# An antibody Fv against the UPF0292 protein AF_0905

The target, UPF0292 protein AF_0905 from Archaeoglobus fulgidus, has the sequence: MEDYKPFFEAIDELKEKSENGWVVVVEGKKDVRSLRAIGVSGEIVVFTGYASTADTLKDRKVIILTDSDAKGMEIEKGLVEALKTYGKIPDVEIKRKIFSNVRKEISKVEEISAFYEKISGIEL

The starting antibody Fv has the sequence: VH: EVQLLESGGGLVQPGGSLRLSCAASGFTINEYRMSWVRQAPGKGLEWVSSIGADNDITYYADSVKGRFTISRDNSKNTLYLQMNSLRAEDTAVYYCARYPTVTRFRKDNDVVWGQGTTVTVSS VL: QAVLTQPASLSASPGASASLTCTLRSGDDDTFGDMYWYQQKPGSPPQYLLRYYGPSYKQQGSGVPSRFSGSKDASANAGILLISGLQSEDEADYYCMISYDNQQVFGGGTKLTVL

Structure prediction before any mutation:
């Protein structure tokens, strides 16, 4: 049996920070729907471009949650650099924790809700 | 035994102010998310404001932003709602409610409601 | 901008079951995680019944009978409160609630009549 405890702990951390004023940045609307389905209840922003997204979020605490693939890593890196120009350091570690033990099963944020529901039944 | 008891309601003229209190017993108020929820006569439940468990992060319904302020005093284990610039549509029974946190549960997972305090805004 | 819609009223006979729906509509076709259910009798504050996310993630309020249960109809984007073995004291208003975008969103309530 796969040990999904680190995955569930990362999801709990995401939900807690979202409740406490952190803004989650995702790539698309399907990612928003996936995160809402698992109980992320704070603000979620869809990436619109490096400068535009960074300008919108320059005064906020930010979690970057893009896909765990080459495109998602490129968006993350660029947004980190863009936010750095405002003296802001976003959280990129929650994404690492979410995907680190499950990248054989999922790599996209939109897949999180279905996977979460699937393995939640197993953990009982 | 977990309890919430609201007070501070009353009759006030439009433009006036009131401060509501919610005294908590049986639990530590800053360990839970706390909310104010109101119910106008003959109407449903309407969320007003919330304050986070381990922080002072606050949220407000659009209808009360800029006029109401939620706060708590941990030394008195009491939640407050400062209501300014009151309007007739603010007339309601005001409830405080305790919500569990979403993570690491599970001291006590019940949502708990107070008994309510009535605010009437009328000329 | 998220709205929870409940039917205004529902009638059912003693001993039967009532299925109370609560449907989420939002501008971005979002869904919800946990749904909270409350019972309110005339002249009284709301009382917590239960919270439901899924078969493995649910919580019954203290002292709430097991004949109250929750479920989710994902295709309708709705939560459901099922009350089986209806008793006369189940006559009340029922509210659903979710947390969405830093707000708590309540449904309009359903008046359940048991006759």
């Amino acid at each position: 049996m796969e040990d999904y405890k680190p995955f569930f702990e990362a999801i709990d951390e995401l939900k807690e920070k979202s409740e406490n004023g952190w803004v989650v940045v995702v790539e698309g609307k399907k990612d928003v729907r996936s995160l809402r389905a698992i109980g992320v209840s704070g603000e979620i922003v869809v990436f619109t471009g490096y400068a535009s997204t960074a300008d919108t979020l320059k005064d906020r605490k930010v979690i970057i949650l893009t896909d765990s693939d080459a495109k998602g890593m490129e968006i993350e890196k660029g947004l980190v650099e863009a936010l750095k120009t405002y003296g802001k350091i976003p959280d990129v570690e929650i994404k690492r924790k979410i995907f680190s033990n499950v990248r054989k099963e999922i790599s996209k944020v939109e897949e999180i809700s279905a996977f979460y529901e699937k393995i939640s039944g197993i953990e009982l | 035994e977990v309890q919430l008891l609201e007070s501070g309601g009353g009759l006030v003229q439009p433009g006036g102010s009131l401060r509501l209190s919610c005294a908590a017993s049986g639990f530590t108020i800053n360990e839970y998310r706390m909310s104010w929820v109101r119910q106008a006569p003959g109407k449903g439940l309407e969320w007003v404001s919330s304050i986070g468990a381990d922080n002072d992060i606050t949220y407000y319904a659009d209808s009360v932003k800029g006029r109401f302020t939620i706060s708590r005093d941990n030394s008195k284990n009491t939640l407050y709602l400062q209501m300014n610039s009151l309007r007739a549509e603010d007339t309601a029974v005001y409830y405080c409610a305790r919500y569990p946190t979403v993570t690491r549960f599970r001291k006590d997972n019940d949502v708990v409601w107070g008994q309510g305090t009535t605010v009437t805004v009328s000329s | 901008q998220a709205v929870l819609t409940q039917p205004a009223s529902l009638s059912a006979s003693p001993g039967a079951s009532a299925s109370l729906t609560c449907t989420l509509r939002s501008g971005d076709d979002d869904t919800f995680g946990d749904m909270y259910w409350y019972q309110q009798k005339p002249g009284s504050p709301p009382q917590y019944l239960l919270r439901y996310y899924g078969p493995s993630y649910k919580q019954q309020g203290s002292g709430v009978p097991s004949r109250f249960s929750g479920s989710k109809d994902a295709s309708a984007n709705a939560g459901i409160l099922l009350i089986s073995g209806l008793q006369s004291e189940d006559e009340a208003d029922y509210y659903c609630m979710i947390s969405y975008d830093n707000q708590q969103v309540f449904g309009g309530g359903t008046k359940l009549t048991v006759l």

Binder residues are marked HC (heavy chain) or LC (light chain), and unmarked residues belong to the target. Numbering runs sequentially along each chain and follows no antibody scheme. All structures and outcomes described here are computed predictions about the interface, and none has been measured.

The site is largely helical. The heavy chain meets Lys15, Glu19 and Asn20, with HC Arg33 forming a salt bridge to Glu19. The light chain covers a basic stretch comprising Lys29, Arg33 and Arg36, pairs with the loop backbone at Ser41, and reaches across Ala37 and Ile38 to Tyr116 and Ser120. Each trial mutates the best design so far, the incumbent, and is compared with it.

## The Ser41 loop and the Asn20 edge

Trial 1 makes LC N102K in CDR-L3, where the asparagine shares a backbone hydrogen bond with Ser41 and rests against Gly42. With this mutation engineered in, the target is predicted to find the binder a far looser partner. The lysine cannot be placed reliably, so its contacts are unknown. A long, charged side chain may be hard to accommodate where two backbones approach so closely.

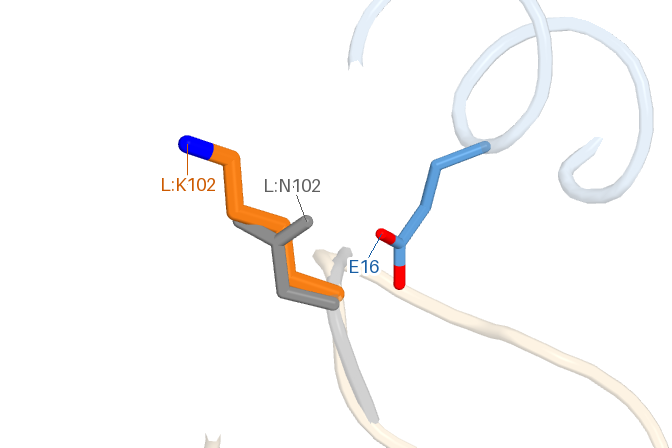
LC N102K is shown with Glu16, the old binder laid onto the new pose, with the old side chain gray, the new one orange and the target residue blue. These views use one predicted model apiece and draw its polar contacts as dashes; the discussion ignores those that don't recur across predictions.

Trial 2 makes HC N55Q, lengthening a CDR-H2 amide that hydrogen-bonds to Asn20. Evaluated computationally, the mutation neither helps nor hurts binding. The glutamine bonds to Lys61 instead, while contacts elsewhere are both gained and lost. One polar partner appears to substitute for another, and the incumbent stays.

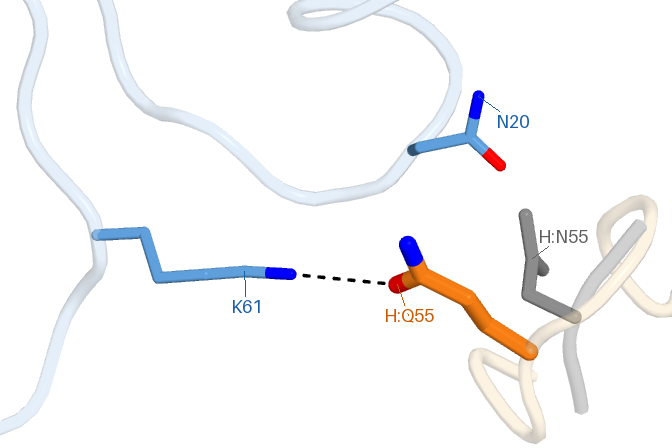
HC N55Q is shown with Asn20 and Lys61.

Trial 3 combines HC N55Y + LC D101Q, replacing the same asparagine and a CDR-L3 aspartate that pairs with the charge of Arg36 and the backbone of Ser41. So edited, the binder is expected to bind far less strongly. The tyrosine only grazes Lys61, and the glutamine keeps the backbone bond without the salt bridge. The CDR-L1 salt bridges to Lys29 and Arg33 also disappear. Weaker charge pairing across the basic stretch may contribute, but neither mutation can be blamed individually.

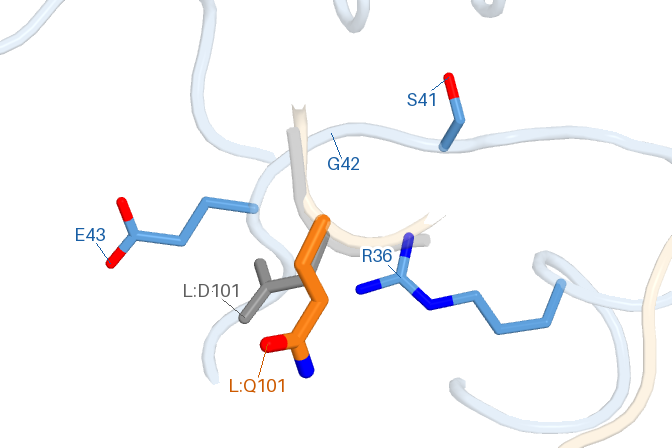
LC D101Q is shown with Arg36, Ser41, Gly42 and Glu43.

## Around Arg36, Ile38 and Asp12

Trial 4 makes LC Y100Q, removing a CDR-L3 ring that lies against Arg36. The variant is predicted to bind the target far worse. No dependable pose emerges, so contacts cannot explain the loss. Aromatic rings do offer arginine a broad surface to lie on, which glutamine probably cannot supply.

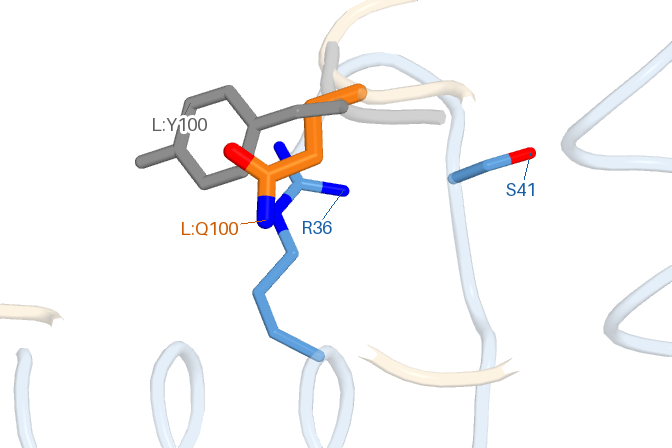
LC Y100Q is shown with Arg36 and Ser41.

Trial 5 makes HC R104L in CDR-H3, where the arginine only brushes Asp12. Against the target, the modelled variant performs on par with the incumbent and is not adopted. The leucine is equally peripheral, and added heavy-chain contacts at Glu19 and Gly21 accompany losses at LC Tyr53. In this pose, the arginine's charge seems to contribute little.

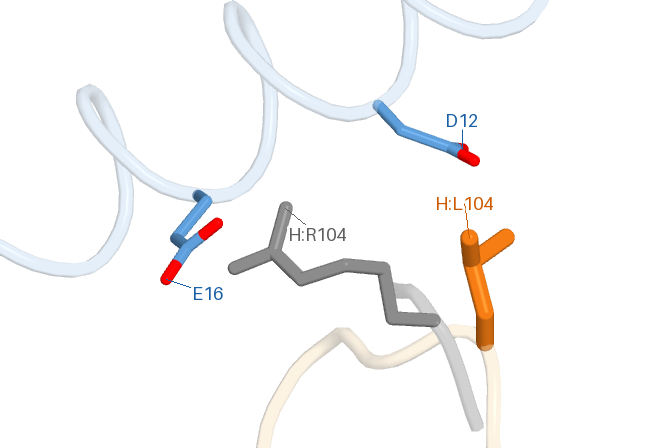
HC R104L is shown with Asp12 and Glu16.

Trial 6 makes LC F32I in CDR-L1, at a phenylalanine in marginal contact with Arg36 and Ala37. Predicted affinity falls steeply relative to the incumbent, and the isoleucine's position is uncertain. So little direct contact hardly accounts for the loss. The ring may instead support the loop that presents its neighbours to the target.

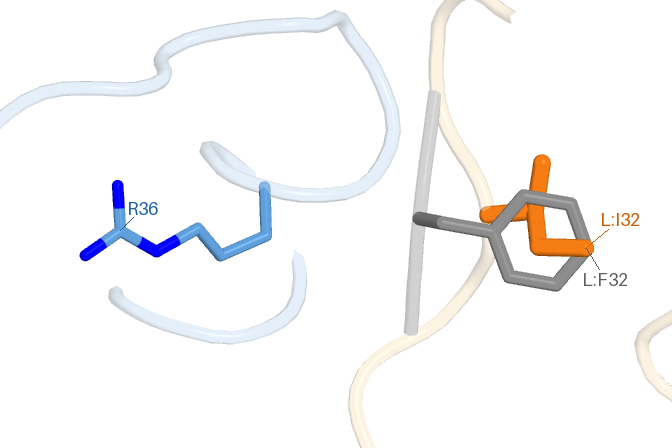
LC F32I is shown with Arg36.

Trial 7 makes LC Y53Q in CDR-L2. The tyrosine hydrogen-bonds to the Ala37 backbone and lies against Ala37, Ile38 and Tyr116. With glutamine engineered in, the target is predicted to find the binder a tighter partner, and the variant becomes the incumbent. LC Gln53 contacts Ile38 and bonds to its backbone, and LC Ser56 settles against Ser120, although LC Asp28 loses its salt bridge to Lys29. A slimmer, flexible amide may suit this exposed backbone better than a ring does.

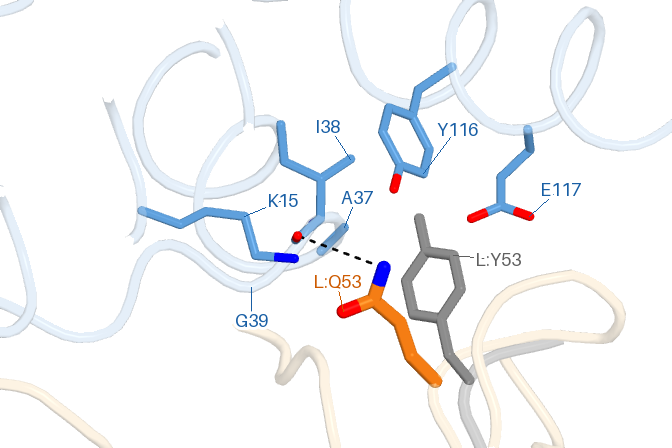
LC Y53Q is shown with Lys15, Ala37, Ile38, Gly39, Tyr116 and Glu117.

Trial 8 makes HC F105E, at a CDR-H3 phenylalanine that just reaches Asp12. On evaluation, the mutation neither improves nor impairs computed binding, and it is set aside. The glutamate sits near the like-charged Glu9, while HC Arg104 gains a salt bridge to Glu123. That attraction may offset both the repulsion and the light-chain contacts lost at Ile38 and Gly42.

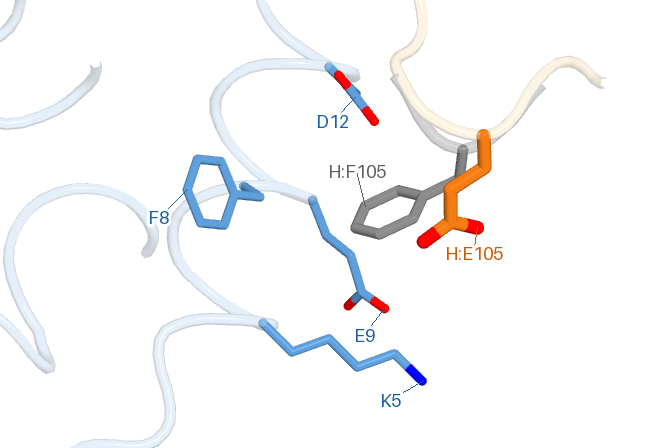
HC F105E is shown with Lys5, Phe8, Glu9 and Asp12.

## CDR-L1 and CDR-H3 on their helices

Trial 9 makes LC T31L, at a threonine nestled against Arg33 and Ala37. Edited in this way, the binder is expected to hold the target much less strongly. The leucine finds no lasting contact, LC Gly33 loses its backbone bond to Arg36, and LC Gln53 no longer rests on Ile38. Leucine's particular shape may unseat the loop from the helix.

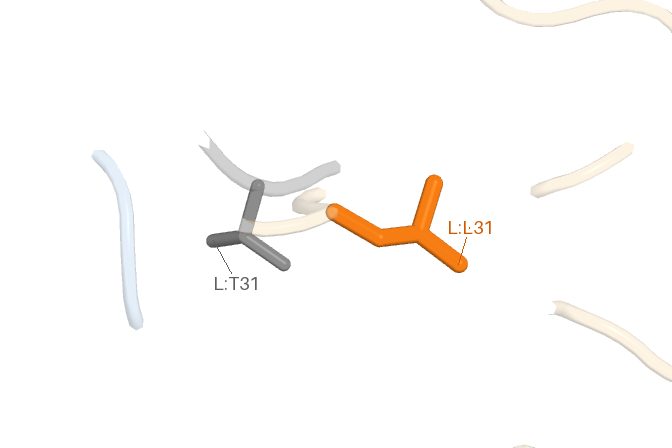
LC T31L is shown with the old binder laid onto the new pose and no target residue near enough to draw.

Trial 10 makes LC T31Y, replacing that same threonine on Arg33 and Ala37. The variant is predicted to bind about as well as the incumbent, which is retained. Tyrosine preserves both contacts, and CDR-H3 adds others at Asp12, Glu16 and Glu123. Bulk alone is therefore unlikely to explain the leucine result, and staying seated on the helix appears to matter more.

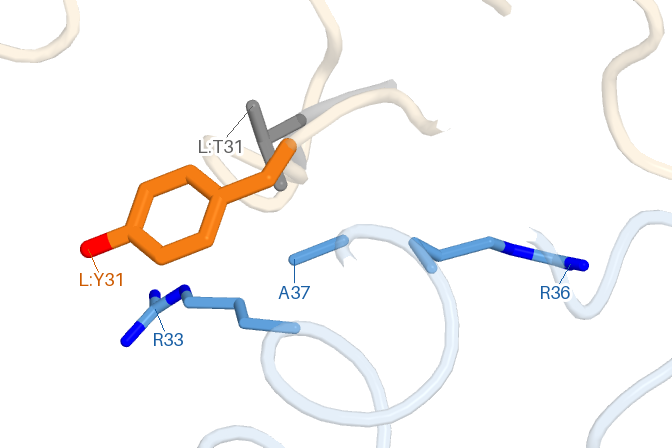
LC T31Y is shown with Arg33, Arg36 and Ala37.

Trial 11 combines HC V102A + HC R104P. In the incumbent, the valine touches Lys15 and Glu16, while the arginine lies on Phe8 and hydrogen-bonds to Ser120 and, through its backbone, to Asp12. The modelled variant performs level with the incumbent and is not kept. The alanine retains Lys15 and adds a backbone bond to Glu19, whereas the proline scarcely meets Asp12. New light-chain interactions, including a salt bridge from LC Asp30 to Arg36, may compensate for the missing arginine.

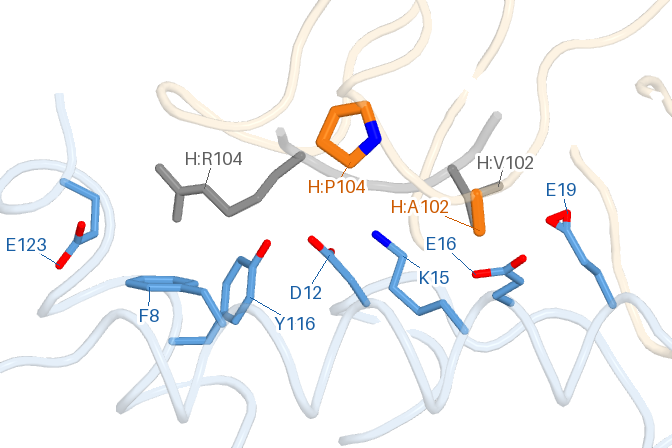
HC V102A + HC R104P is shown with Phe8, Asp12, Lys15, Glu16, Glu19, Tyr116 and Glu123.

Trial 12 combines HC I29F + LC T31P, changing a CDR-H1 isoleucine without stable target contact and the threonine on Arg33 and Ala37. Predicted affinity rises, and both mutations pass into the incumbent. The proline touches Arg36 as well as Arg33 and Ala37, LC Asp30 leans on Arg36, and LC Asp28 regains Lys29, though HC Asn55 releases Asn20. Proline may hold CDR-L1 in a shape that matches the helix. HC Phe29 makes no lasting contact either, but it could act indirectly, so the credit cannot be divided.

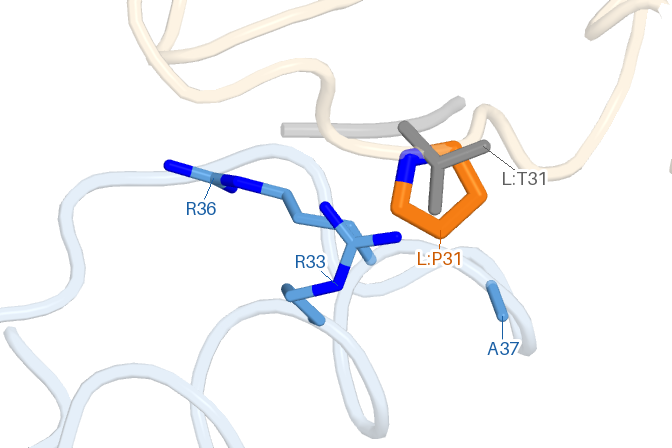
LC T31P is shown with Arg33, Arg36 and Ala37.

## CDR-H3 along the N-terminal helix

Trial 13 makes HC V102A alone, at a valine now resting on Lys15 and Glu19. With alanine engineered in, the target is predicted to find an essentially unchanged partner, and the incumbent stands. The alanine keeps both contacts and bonds to Glu19 through its backbone. Valine's additional methyl groups seem dispensable.

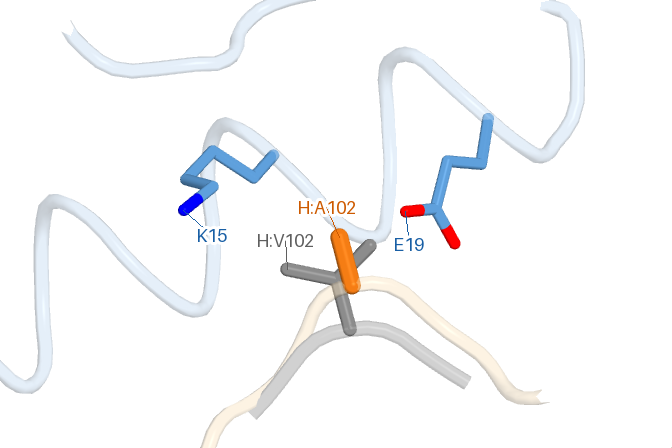
HC V102A is shown with Lys15 and Glu19.

Trial 14 combines HC R104W + LC Y100W. The arginine contacts Phe8, bonds through its backbone to Asp12 and forms a salt bridge with Glu123, while the tyrosine lies against Arg36. Evaluated together, the mutations greatly hurt predicted binding. HC Trp104 meets Phe8 and Asp12 without the salt bridge, and LC Trp100 still touches Arg36. However, LC Asp30 and LC Pro31 lose their packing against Arg36, as does LC Gln53 against Ile38. The larger rings may disturb the light chain's seating, although neither is tested alone.

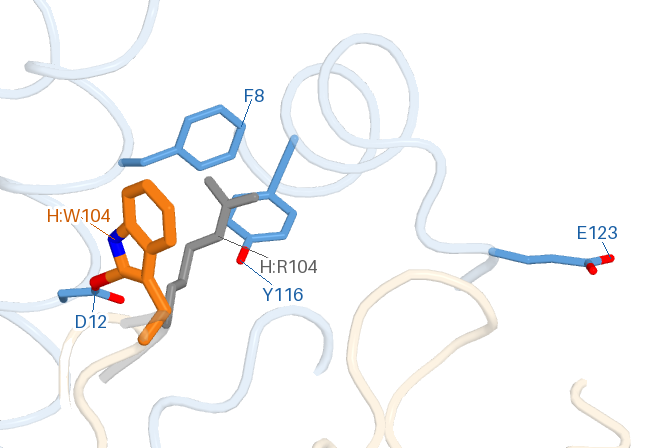
HC R104W is shown with Phe8, Asp12, Tyr116 and Glu123.

Trial 15 makes HC T101K, at a threonine in glancing contact with Glu19. The edited binder is expected to bind about as strongly, and the mutation is not retained. The lysine merely skims Glu16, and neighbouring residues gain contacts as HC Arg104 loses others. A positive charge near this acidic surface apparently offers little when it forms no salt bridge.

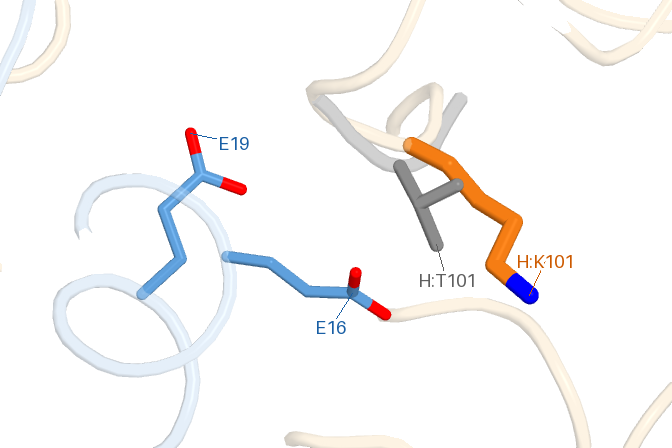
HC T101K is shown with Glu16 and Glu19.

Trial 16 makes HC P100L, at a CDR-H3 proline with no persistent target contact. The variant is predicted to bind the target better and becomes the incumbent. The leucine also stays out of steady contact, but HC Thr101 now lies against Lys15 and Glu16 and hydrogen-bonds to Glu19, while HC Val102 gives up its packing on Lys15 and Glu19. The benefit is probably indirect, with removal of proline's backbone constraint letting the loop settle differently along the helix.

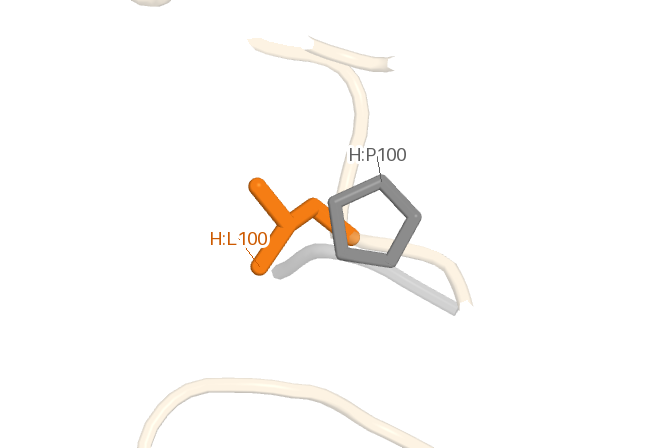
HC P100L is shown with no target residue near enough to draw.

Trial 17 makes HC F105V, at a ring that now spans Lys5, Phe8, Glu9 and Leu124. Against the target, the modelled variant performs worse than the incumbent. The valine only grazes Glu9 and Asp12, and HC Arg104 loses its contacts with Ile122 and Leu124. Valine is probably too short to cover this patch. Glutamate is tolerated here in trial 8, when the ring is hardly engaged, which suggests that a residue's value depends on the current arrangement of its loop.

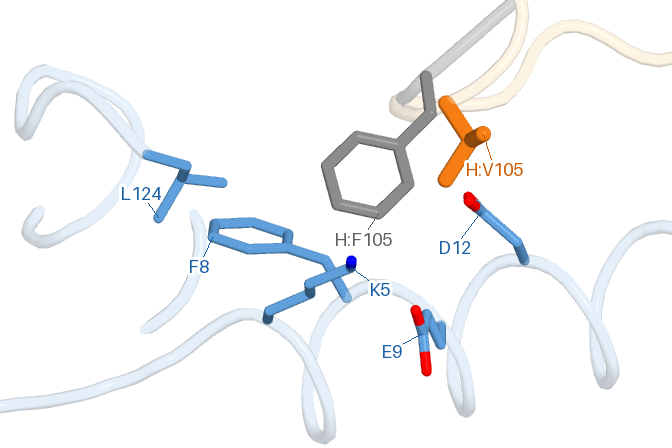
HC F105V is shown with Lys5, Phe8, Glu9, Asp12 and Leu124.

## The light chain at Ser120 and Ser41

Trial 18 makes LC S56F in CDR-L2, where the serine touches Ser120 and hydrogen-bonds to its backbone. Predicted affinity stays level, leaving the incumbent in place. The phenylalanine lies across Ser120 and Gly121, and LC Tyr57 gains packing and a hydrogen bond at Ser120. These contacts plausibly make up for the lost hydroxyl.

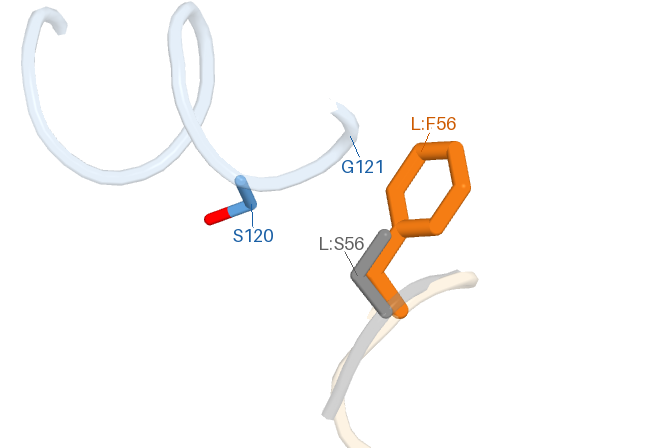
LC S56F is shown with Ser120 and Gly121.

Trial 19 makes LC D101N, neutralising the aspartate that pairs with Arg36 and the Ser41 backbone. With this mutation engineered in, the target is predicted to find much the same partner, and the incumbent remains. The asparagine keeps the backbone bond and gives up the salt bridge, which therefore seems dispensable here. The large loss in trial 3 may owe more to glutamine's length, to HC N55Y or to the different background.

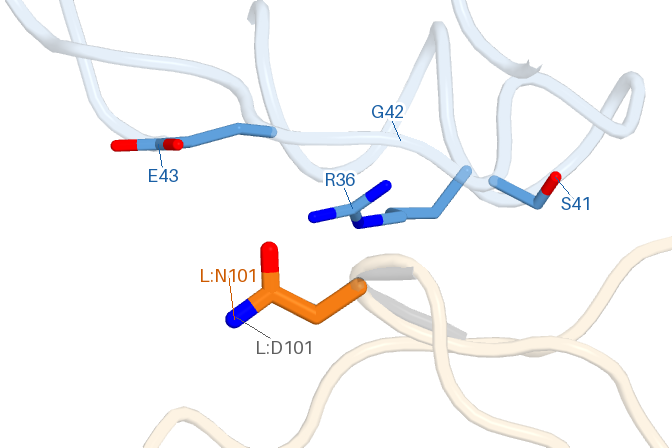
LC D101N is shown with Arg36, Ser41, Gly42 and Glu43.

## The interface as a whole

The best design carries HC I29F + HC P100L + LC T31P + LC Y53Q. It is predicted to bind far better than the starting Fv, and its interface is modelled with confidence.

Its sequence is: VH: EVQLLESGGGLVQPGGSLRLSCAASGFTFNEYRMSWVRQAPGKGLEWVSSIGADNDITYYADSVKGRFTISRDNSKNTLYLQMNSLRAEDTAVYYCARYLTVTRFRKDNDVVWGQGTTVTVSS VL: QAVLTQPASLSASPGASASLTCTLRSGDDDPFGDMYWYQQKPGSPPQYLLRYQGPSYKQQGSGVPSRFSGSKDASANAGILLISGLQSEDEADYYCMISYDNQQVFGGGTKLTVL

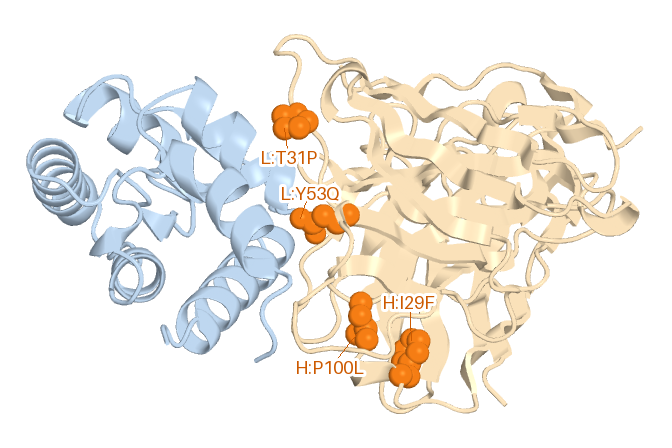
The whole final complex is shown with the target pale blue, the binder pale orange and the side chains that differ from the start as orange spheres.

On the light-chain side, the predictions favor a close fit around Arg36. This means tyrosine at LC 100, a supporting phenylalanine at LC 32, and a residue at LC 31 that stays seated on the helix, as proline does in the best design. They also favor bonds to the target's backbone, made by LC Gly33 at Arg36, glutamine at LC 53 beside Ala37 and Ile38, and compact polar residues at LC 101 and LC 102 alongside Ser41.

On the heavy-chain side, the favored arrangement keeps HC Arg33 paired with Glu19 and lays CDR-H3 along the N-terminal helix. Leucine is preferred to proline at HC 100, with HC Thr101 bonding to Glu19, and HC Arg104 and an aromatic ring at HC 105 covering Phe8 and Leu124. In the backgrounds tested, there is room for glutamine at HC 55, alanine at HC 102, phenylalanine at LC 56 and asparagine at LC 101.

The predictions disfavor lysine at LC 102, leucine at LC 31, isoleucine at LC 32, glutamine at LC 100 and, once the ring there is engaged, valine at HC 105. They likewise argue against HC N55Y + LC D101Q and HC R104W + LC Y100W, both of which cost the light chain contacts along the basic stretch.